# Mutating a minibinder against a carboxymuconolactone decarboxylase-like protein

The target is a bacterial carboxymuconolactone decarboxylase-like domain-containing protein.

Target sequence: MTPRLNDPHKAAPAVIKAMVGVETALRDCGLEHSLLELVKLRASQINGCAFCIHMHTTDMRKNGEPEMRLYMLDAWRESSLYTPRERAALAWTEALTRLSDTHAPDADYELVKAEFTEAEQVNLTLAIGAINVWNRLQVGFRVAHPVDNARDAA

Starting minibinder sequence: SPETEKQRASRRRAIRLFFEFMEANQRAAYLAQDASQGGSKEEAERAVQEVKRAAQAYMDHMDED

All structures and outcomes here are computed predictions rather than measurements, and real binding may differ.

## Round 1: M59R

Q: What happens when M59R puts a positive charge on the binder's second helix?

A: The variant ranks worse, and the starting sequence remains the working design. Binder M59 rests against target K17, whereas the arginine variant cannot be placed reliably on the target. Repulsion from the lysine could contribute, but there are no dependable contacts to confirm it.

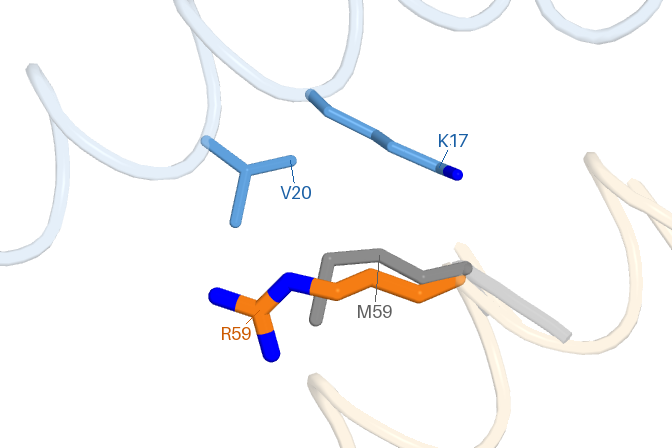
M59R near target K17 and V20, with the old side chain gray, the new one orange and target residues blue. Throughout, dashed lines are the polar contacts of just the one model drawn; some don't hold up in repeat predictions, and the text doesn't count them.

## Round 2: A29Y

Q: How does A29Y, which adds an aromatic ring to the first helix, fare?

A: It is predicted to impair binding and is dropped. Binder A29 only grazes target R27 and H33, and with tyrosine the modelled complex becomes uncertain. The ring may need more room than this part of the interface offers.

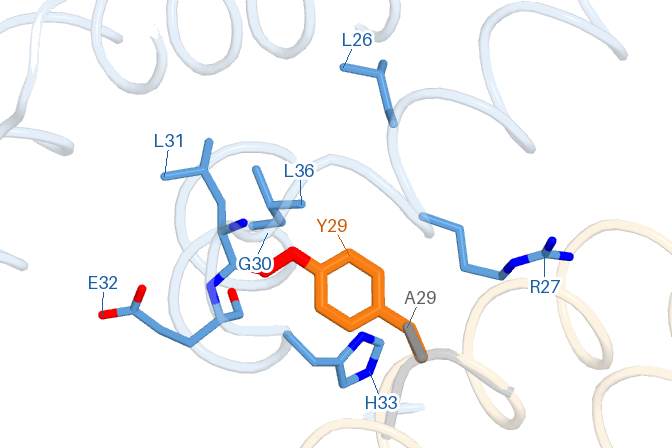
A29Y among target residues including L26, R27, E32, H33 and L36.

## Round 3: M59W

Q: What does M59W, a large aromatic in place of methionine, do?

A: It brings a predicted loss, so M59 stays. The contact with target K17 again gives way to an unreliable binding arrangement. Since both a charged and an aromatic replacement do worse, the slim, flexible, neutral methionine may be what fits beside this lysine.

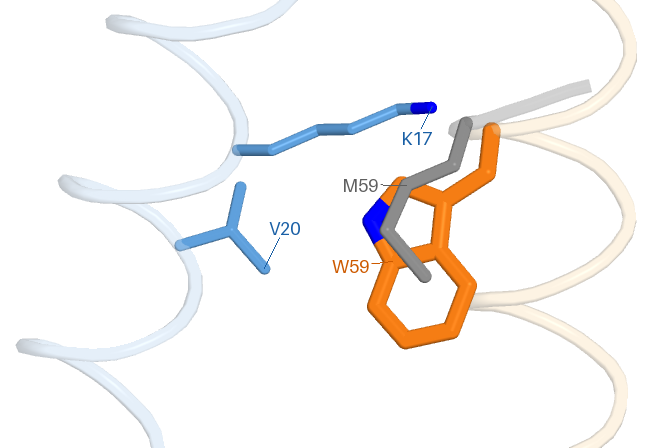
M59W beside target K17 and V20.

## Round 4: Q33D

Q: What follows from Q33D, which places a shorter, acidic residue late in the first helix?

A: The ranking is about level, and the working design keeps Q33. Both residues hydrogen-bond to the backbone of target H33. Aspartate also bonds to that histidine's side chain, but the added contact brings no evident advantage.

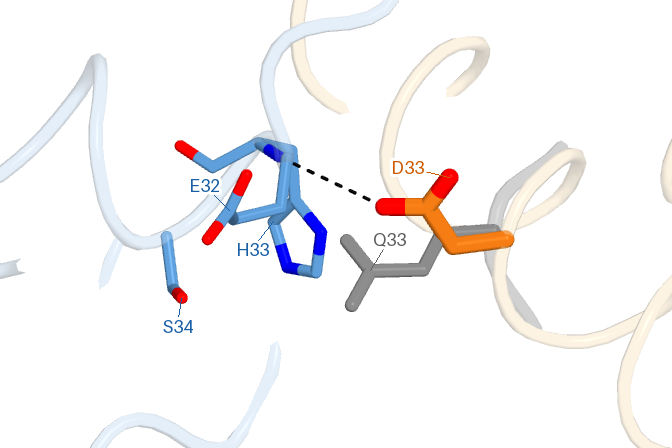
Q33D with target E32, H33 and S34.

## Round 5: F19G and M22I

Q: How do F19G and M22I, both in the middle of the first helix, act together?

A: The pair is computed to be unfavorable and is set aside. Binder F19 lies against target H54, M55 and T58, while glycine only skims M55. Isoleucine at binder position 22 keeps methionine's contact with target M55 but not with target E23. Binder I15 also parts from target V143, and binder Y30 from target N63. Removing the ring probably leaves a gap, though either mutation could be responsible.

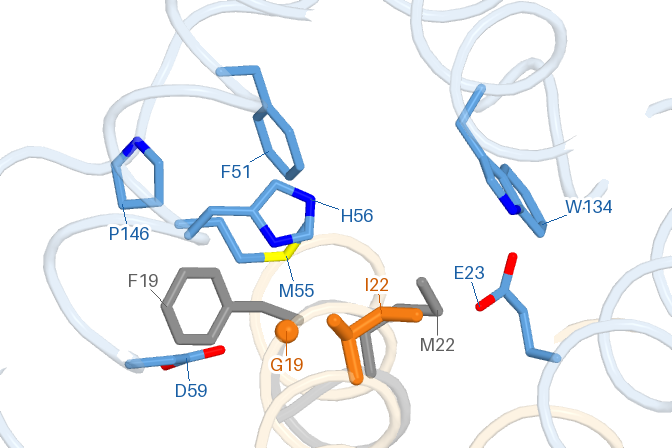
F19G and M22I with target residues including E23, F51, M55 and W134.

## Round 6: E3W

Q: What is the effect of E3W in the binder's N-terminal loop?

A: This variant ranks far better and becomes the working design. Binder E3 hardly reaches target N6, but tryptophan settles against both L5 and N6. The backbone of binder Q7 gains a hydrogen bond to target N6, while binder Y58 loses its packing against target H9. The broad indole ring plausibly anchors the loop to the target's own N-terminal stretch.

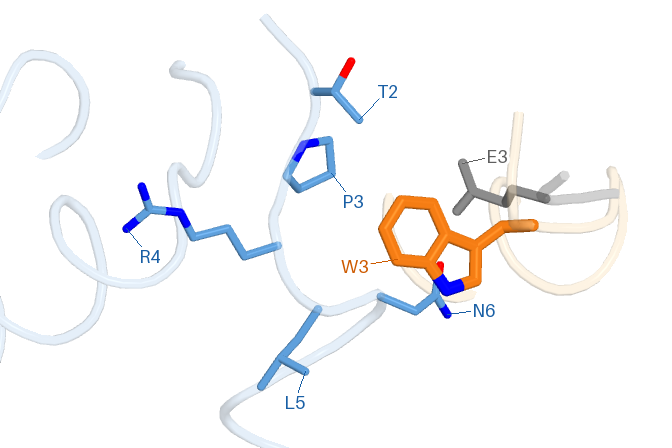
E3W alongside target T2, P3, R4, L5 and N6.

## Round 7: M62K

Q: How does the design respond to M62K, near the end of the second helix?

A: It ranks worse, and the mutation is not kept. Binder M62 nestles among target H9, K10, P13 and I16, whereas lysine finds no lasting partner. Contacts shift elsewhere too, with binder F19 trading target T58 for F51 and binder Y30 leaving target H33. A positive charge seems ill suited to a partly nonpolar patch bordered by target lysines.

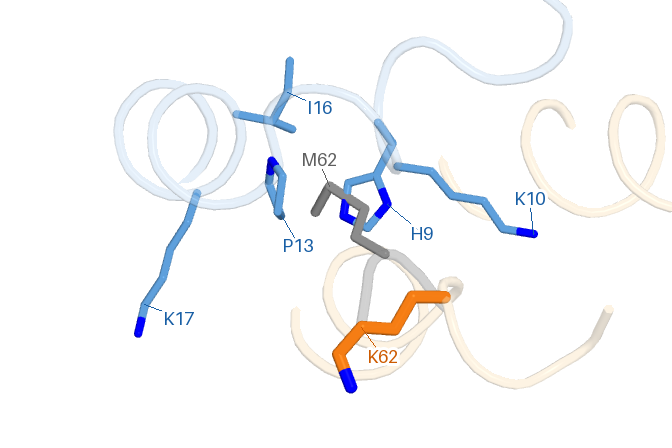
M62K with target H9, K10, P13, I16 and K17.

## Round 8: P2E and W3E

Q: What comes of placing glutamates in the N-terminal loop with P2E and W3E?

A: The result is a large predicted loss, so P2 and W3 stay. Binder position 2 has no persistent contact before or after, while position 3 gives up target L5 and N6. Farther away, binder A29 and Q33 lose contacts with target H33. Given round 6, removing tryptophan is the likely main cause, although P2E may contribute.

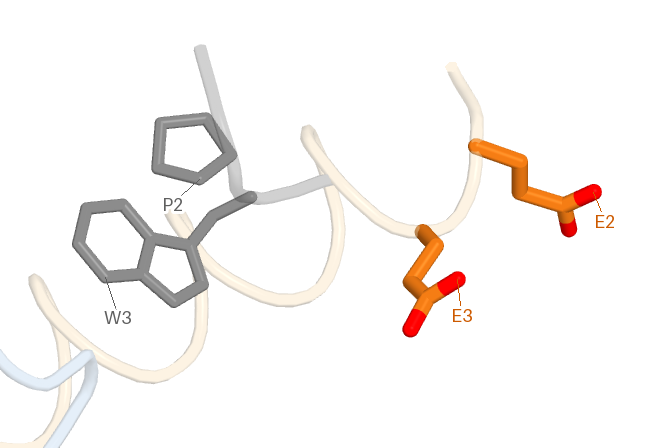
P2E and W3E, with the old binder laid onto the new pose and no target residue near enough to draw.

## Round 9: R27L

Q: What if R27L swaps a charged residue on the binder's first helix for a nonpolar one?

A: It is predicted to impair binding severely, and arginine is retained. Binder R27 hydrogen-bonds to target N63, and the leucine variant has no trustworthy placement on the target. Leucine's side chain cannot make that bond, but this alone does not explain so large an effect.

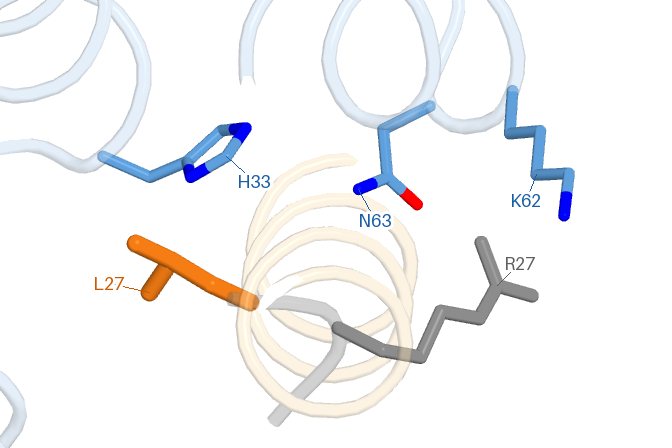
R27L laid onto the earlier design's pose, near target H33, K62 and N63.

## Round 10: W3Q and M22N

Q: Where do W3Q and M22N, which both introduce polar amides, leave the design?

A: It ranks far worse, and neither is carried forward. Binder Q3 loses tryptophan's hold on target L5 and N6. Binder N22 still meets target M55 and adds a hydrogen bond to D59, but no longer touches target E23. Binder R27 and Y30 also lose target N63. Reduced nonpolar packing is a reasonable explanation, with each mutation's share unknown.

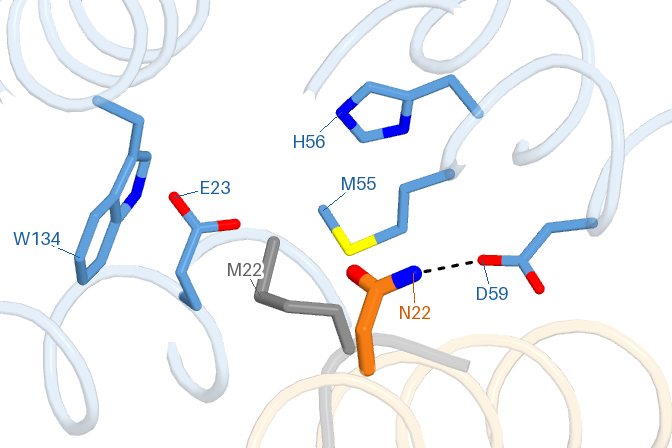
M22N with target E23, M55, H56, D59 and W134.

## Round 11: V51A

Q: What does trimming a second-helix side chain with V51A do?

A: The ranking is essentially unchanged, and V51 stays. The valine only brushes target T24 and R27, and alanine still brushes the latter. Binder F21 loses target T24, while binder Q7 and M59 gain packing against target N6 and V20, respectively. Position 51 appears peripheral to the interface.

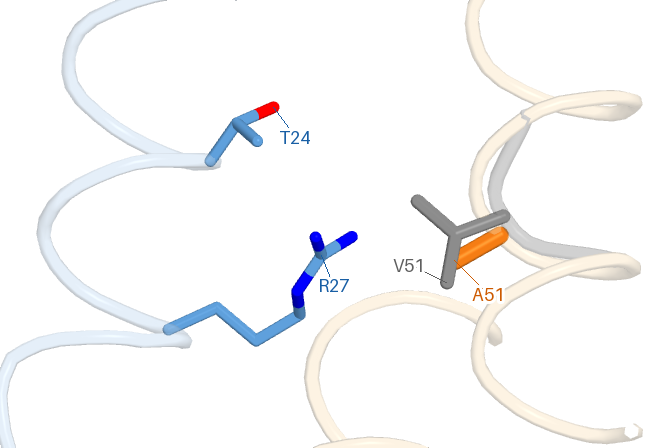
V51A near target T24 and R27.

## Round 12: M59E

Q: How does M59E, a negative charge on the second helix, compare?

A: It is computed to be unfavorable, so methionine remains. Glutamate still lies against target K17, but no salt bridge appears, and binder Y58 regains packing against target H9. These contacts do not readily explain the loss. Taken with rounds 1 and 3, it suggests a preference for a flexible nonpolar chain, even beside a charged residue.

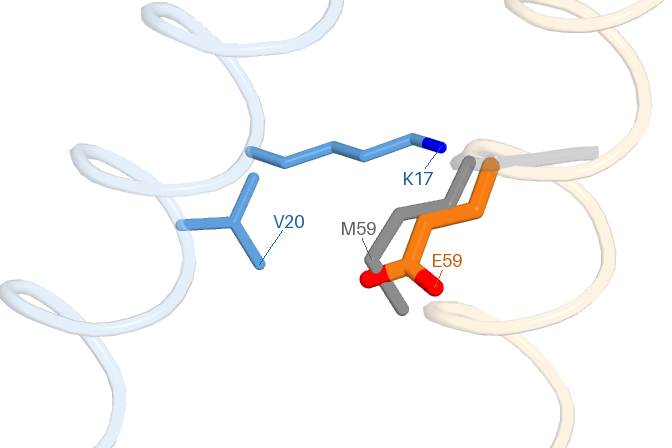
M59E beside target K17 and V20.

## Round 13: S10T and A29G

Q: What do S10T and A29G, both on the first helix, do in combination?

A: They give a predicted gain, and both enter the working design. Binder position 10 exchanges a faint contact with target K10 for one with N6. Binder A29, by now resting on target H33, becomes a glycine that only skims target R27 and H33. Binder W3 gains a hydrogen bond to the backbone of target P3, and binder Q7 and Y30 pack against target N6 and S34, respectively.

Less bulk at position 29 may let the helix seat better, consistent with round 2, but neither mutation is tested alone. The bond from binder R27 to target N63 disappears, so it seems dispensable here.

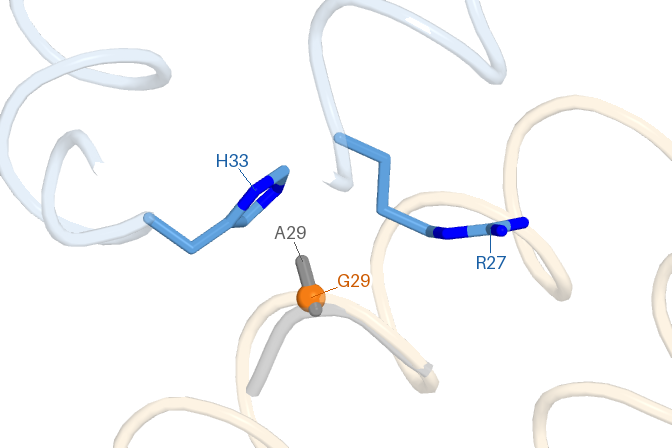
A29G facing target R27 and H33.

## Round 14: M62L

Q: What happens when M62L puts a branched hydrophobic residue late in the second helix?

A: It is predicted to improve binding and is adopted. Leucine touches the same target residues as methionine, namely H9, K10, P13 and I16, while binder Y58 loses target I16. No new partner accounts for the gain. Leucine may fill the patch with less flexibility to give up, while keeping the nonpolar character that lysine lacks.

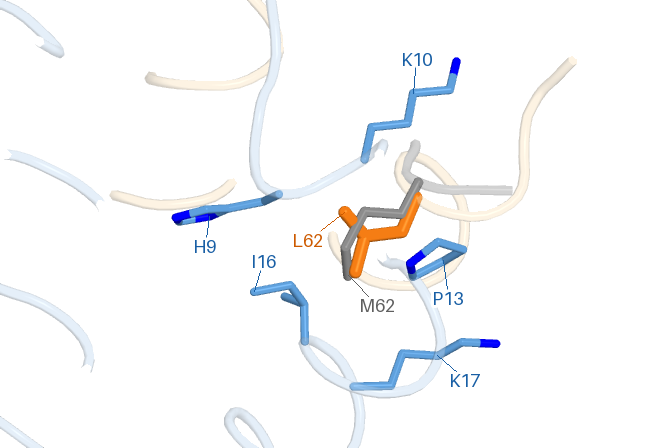
M62L with target H9, K10, P13, I16 and K17.

## Round 15: A28M

Q: How does lengthening a first-helix side chain with A28M turn out?

A: The variant ranks worse, and A28 is kept. Methionine packs against target R27, which alanine scarcely reaches. However, binder F21 loses its packing against target E23 and T24, and binder N25 against T24. The added bulk may disturb these neighbors, outweighing new contacts such as binder L62 with target K17.

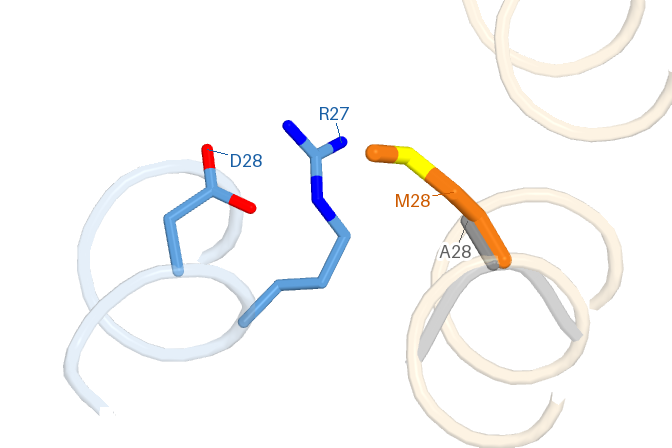
A28M next to target R27 and D28.

## Round 16: Q26S and A32Q

Q: What results from Q26S and A32Q, which shorten one first-helix side chain and lengthen another?

A: The pair is computed to be favorable and joins the working design. Binder Q26 packs against target H33, E37 and D59, whereas serine hydrogen-bonds to H33 and E37 and still touches D59. Binder A32 has no stable contact, but glutamine reaches far enough to hydrogen-bond to target R27 and D28. Binder Y30 also gains target M60, while binder E23 stops packing against target D59. Both new residues seem suited to this polar surface, and the credit cannot be divided.

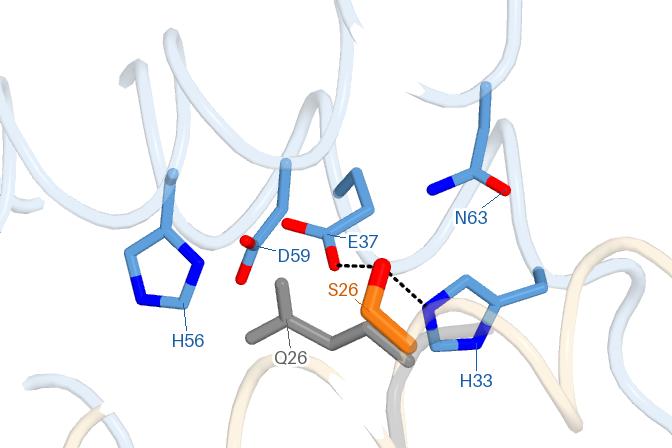
Q26S with target H33, E37, H56, D59 and N63.

## Round 17: S26A

Q: What does S26A, which removes the serine's hydroxyl, change?

A: It ranks about the same, and the working design keeps S26. Alanine stays against target D59 but gives up the hydrogen bonds to target H33 and E37. Those bonds apparently add little, perhaps because water can satisfy the same groups. Small size may matter more here than polarity.

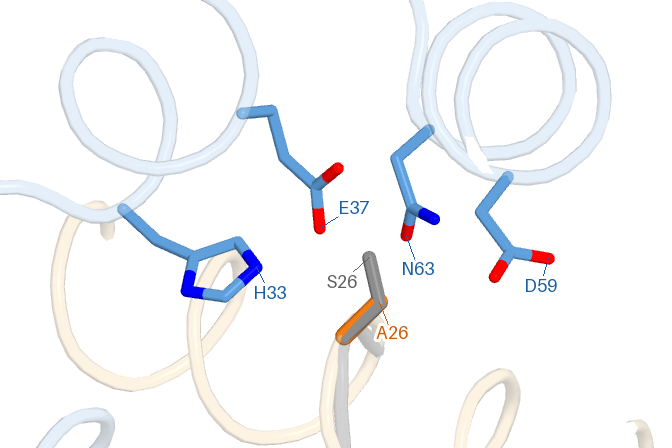
S26A with target H33, E37, D59 and N63.

## Round 18: N25Q and Q32M

Q: How do N25Q and Q32M on the first helix fare together?

A: They produce a predicted loss and are discarded. Binder N25 hydrogen-bonds to target R27 and the backbone of target E23, while the longer glutamine bonds to target R27 and T24. Binder M32 touches target R27 and D28 without glutamine's hydrogen bonds. Binder F21 and M22 both lose target E23, and F21 also loses T24. Amide reach and polarity may each matter, but their effects are not separated.

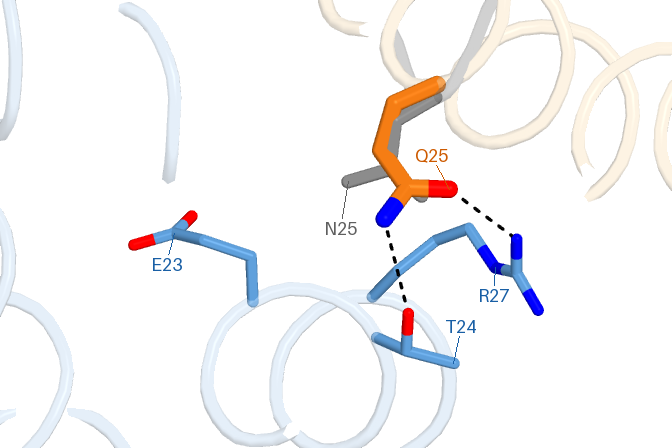
N25Q with target E23, T24 and R27.

## The resulting design

The best design is the one from round 16. It carries E3W, S10T, Q26S, A29G, A32Q and M62L, ranks far better than the start and has a confidently predicted interface.

Final sequence: SPWTEKQRATRRRAIRLFFEFMEANSRAGYLQQDASQGGSKEEAERAVQEVKRAAQAYMDHLDED

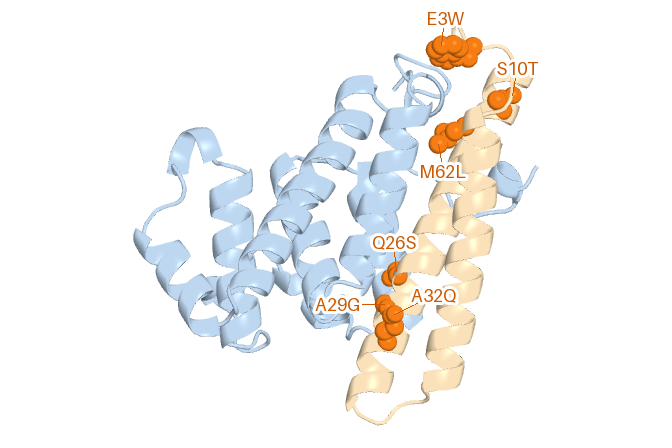
The whole final complex, with the target pale blue, the binder pale orange and side chains that differ from the start as orange spheres.

## What this target wants from a binder

The predictions favor a large aromatic at binder position 3, where tryptophan covers target P3, L5 and N6 and gives the largest predicted gain. At the other end, they favor leucine at binder position 62, against target H9, K10, P13 and I16, and methionine at 59, beside target K17.

In between, the modelled interface rests on hydrophobic residues of the first helix. Binder F18, F19 and M22 together cover target F51, M55 and W134, and binder F21 meets target V20, E23 and T24. The roles of F18 and F21 are inferred from contacts alone. Toward the polar target residues R27, D28 and H33, the favored binder has asparagine at 25, glutamine at 32, serine or alanine at 26 and a very small residue at 29, though much of that evidence comes from paired mutations.

The predictions argue against bulk at binder positions 28 and 29, lysine at 62, charge or tryptophan at 59, and leucine in place of binder R27. They also disfavor the variants that remove W3 or cut into the F19 and M22 pair. A new contact is best judged together with what its neighbors lose.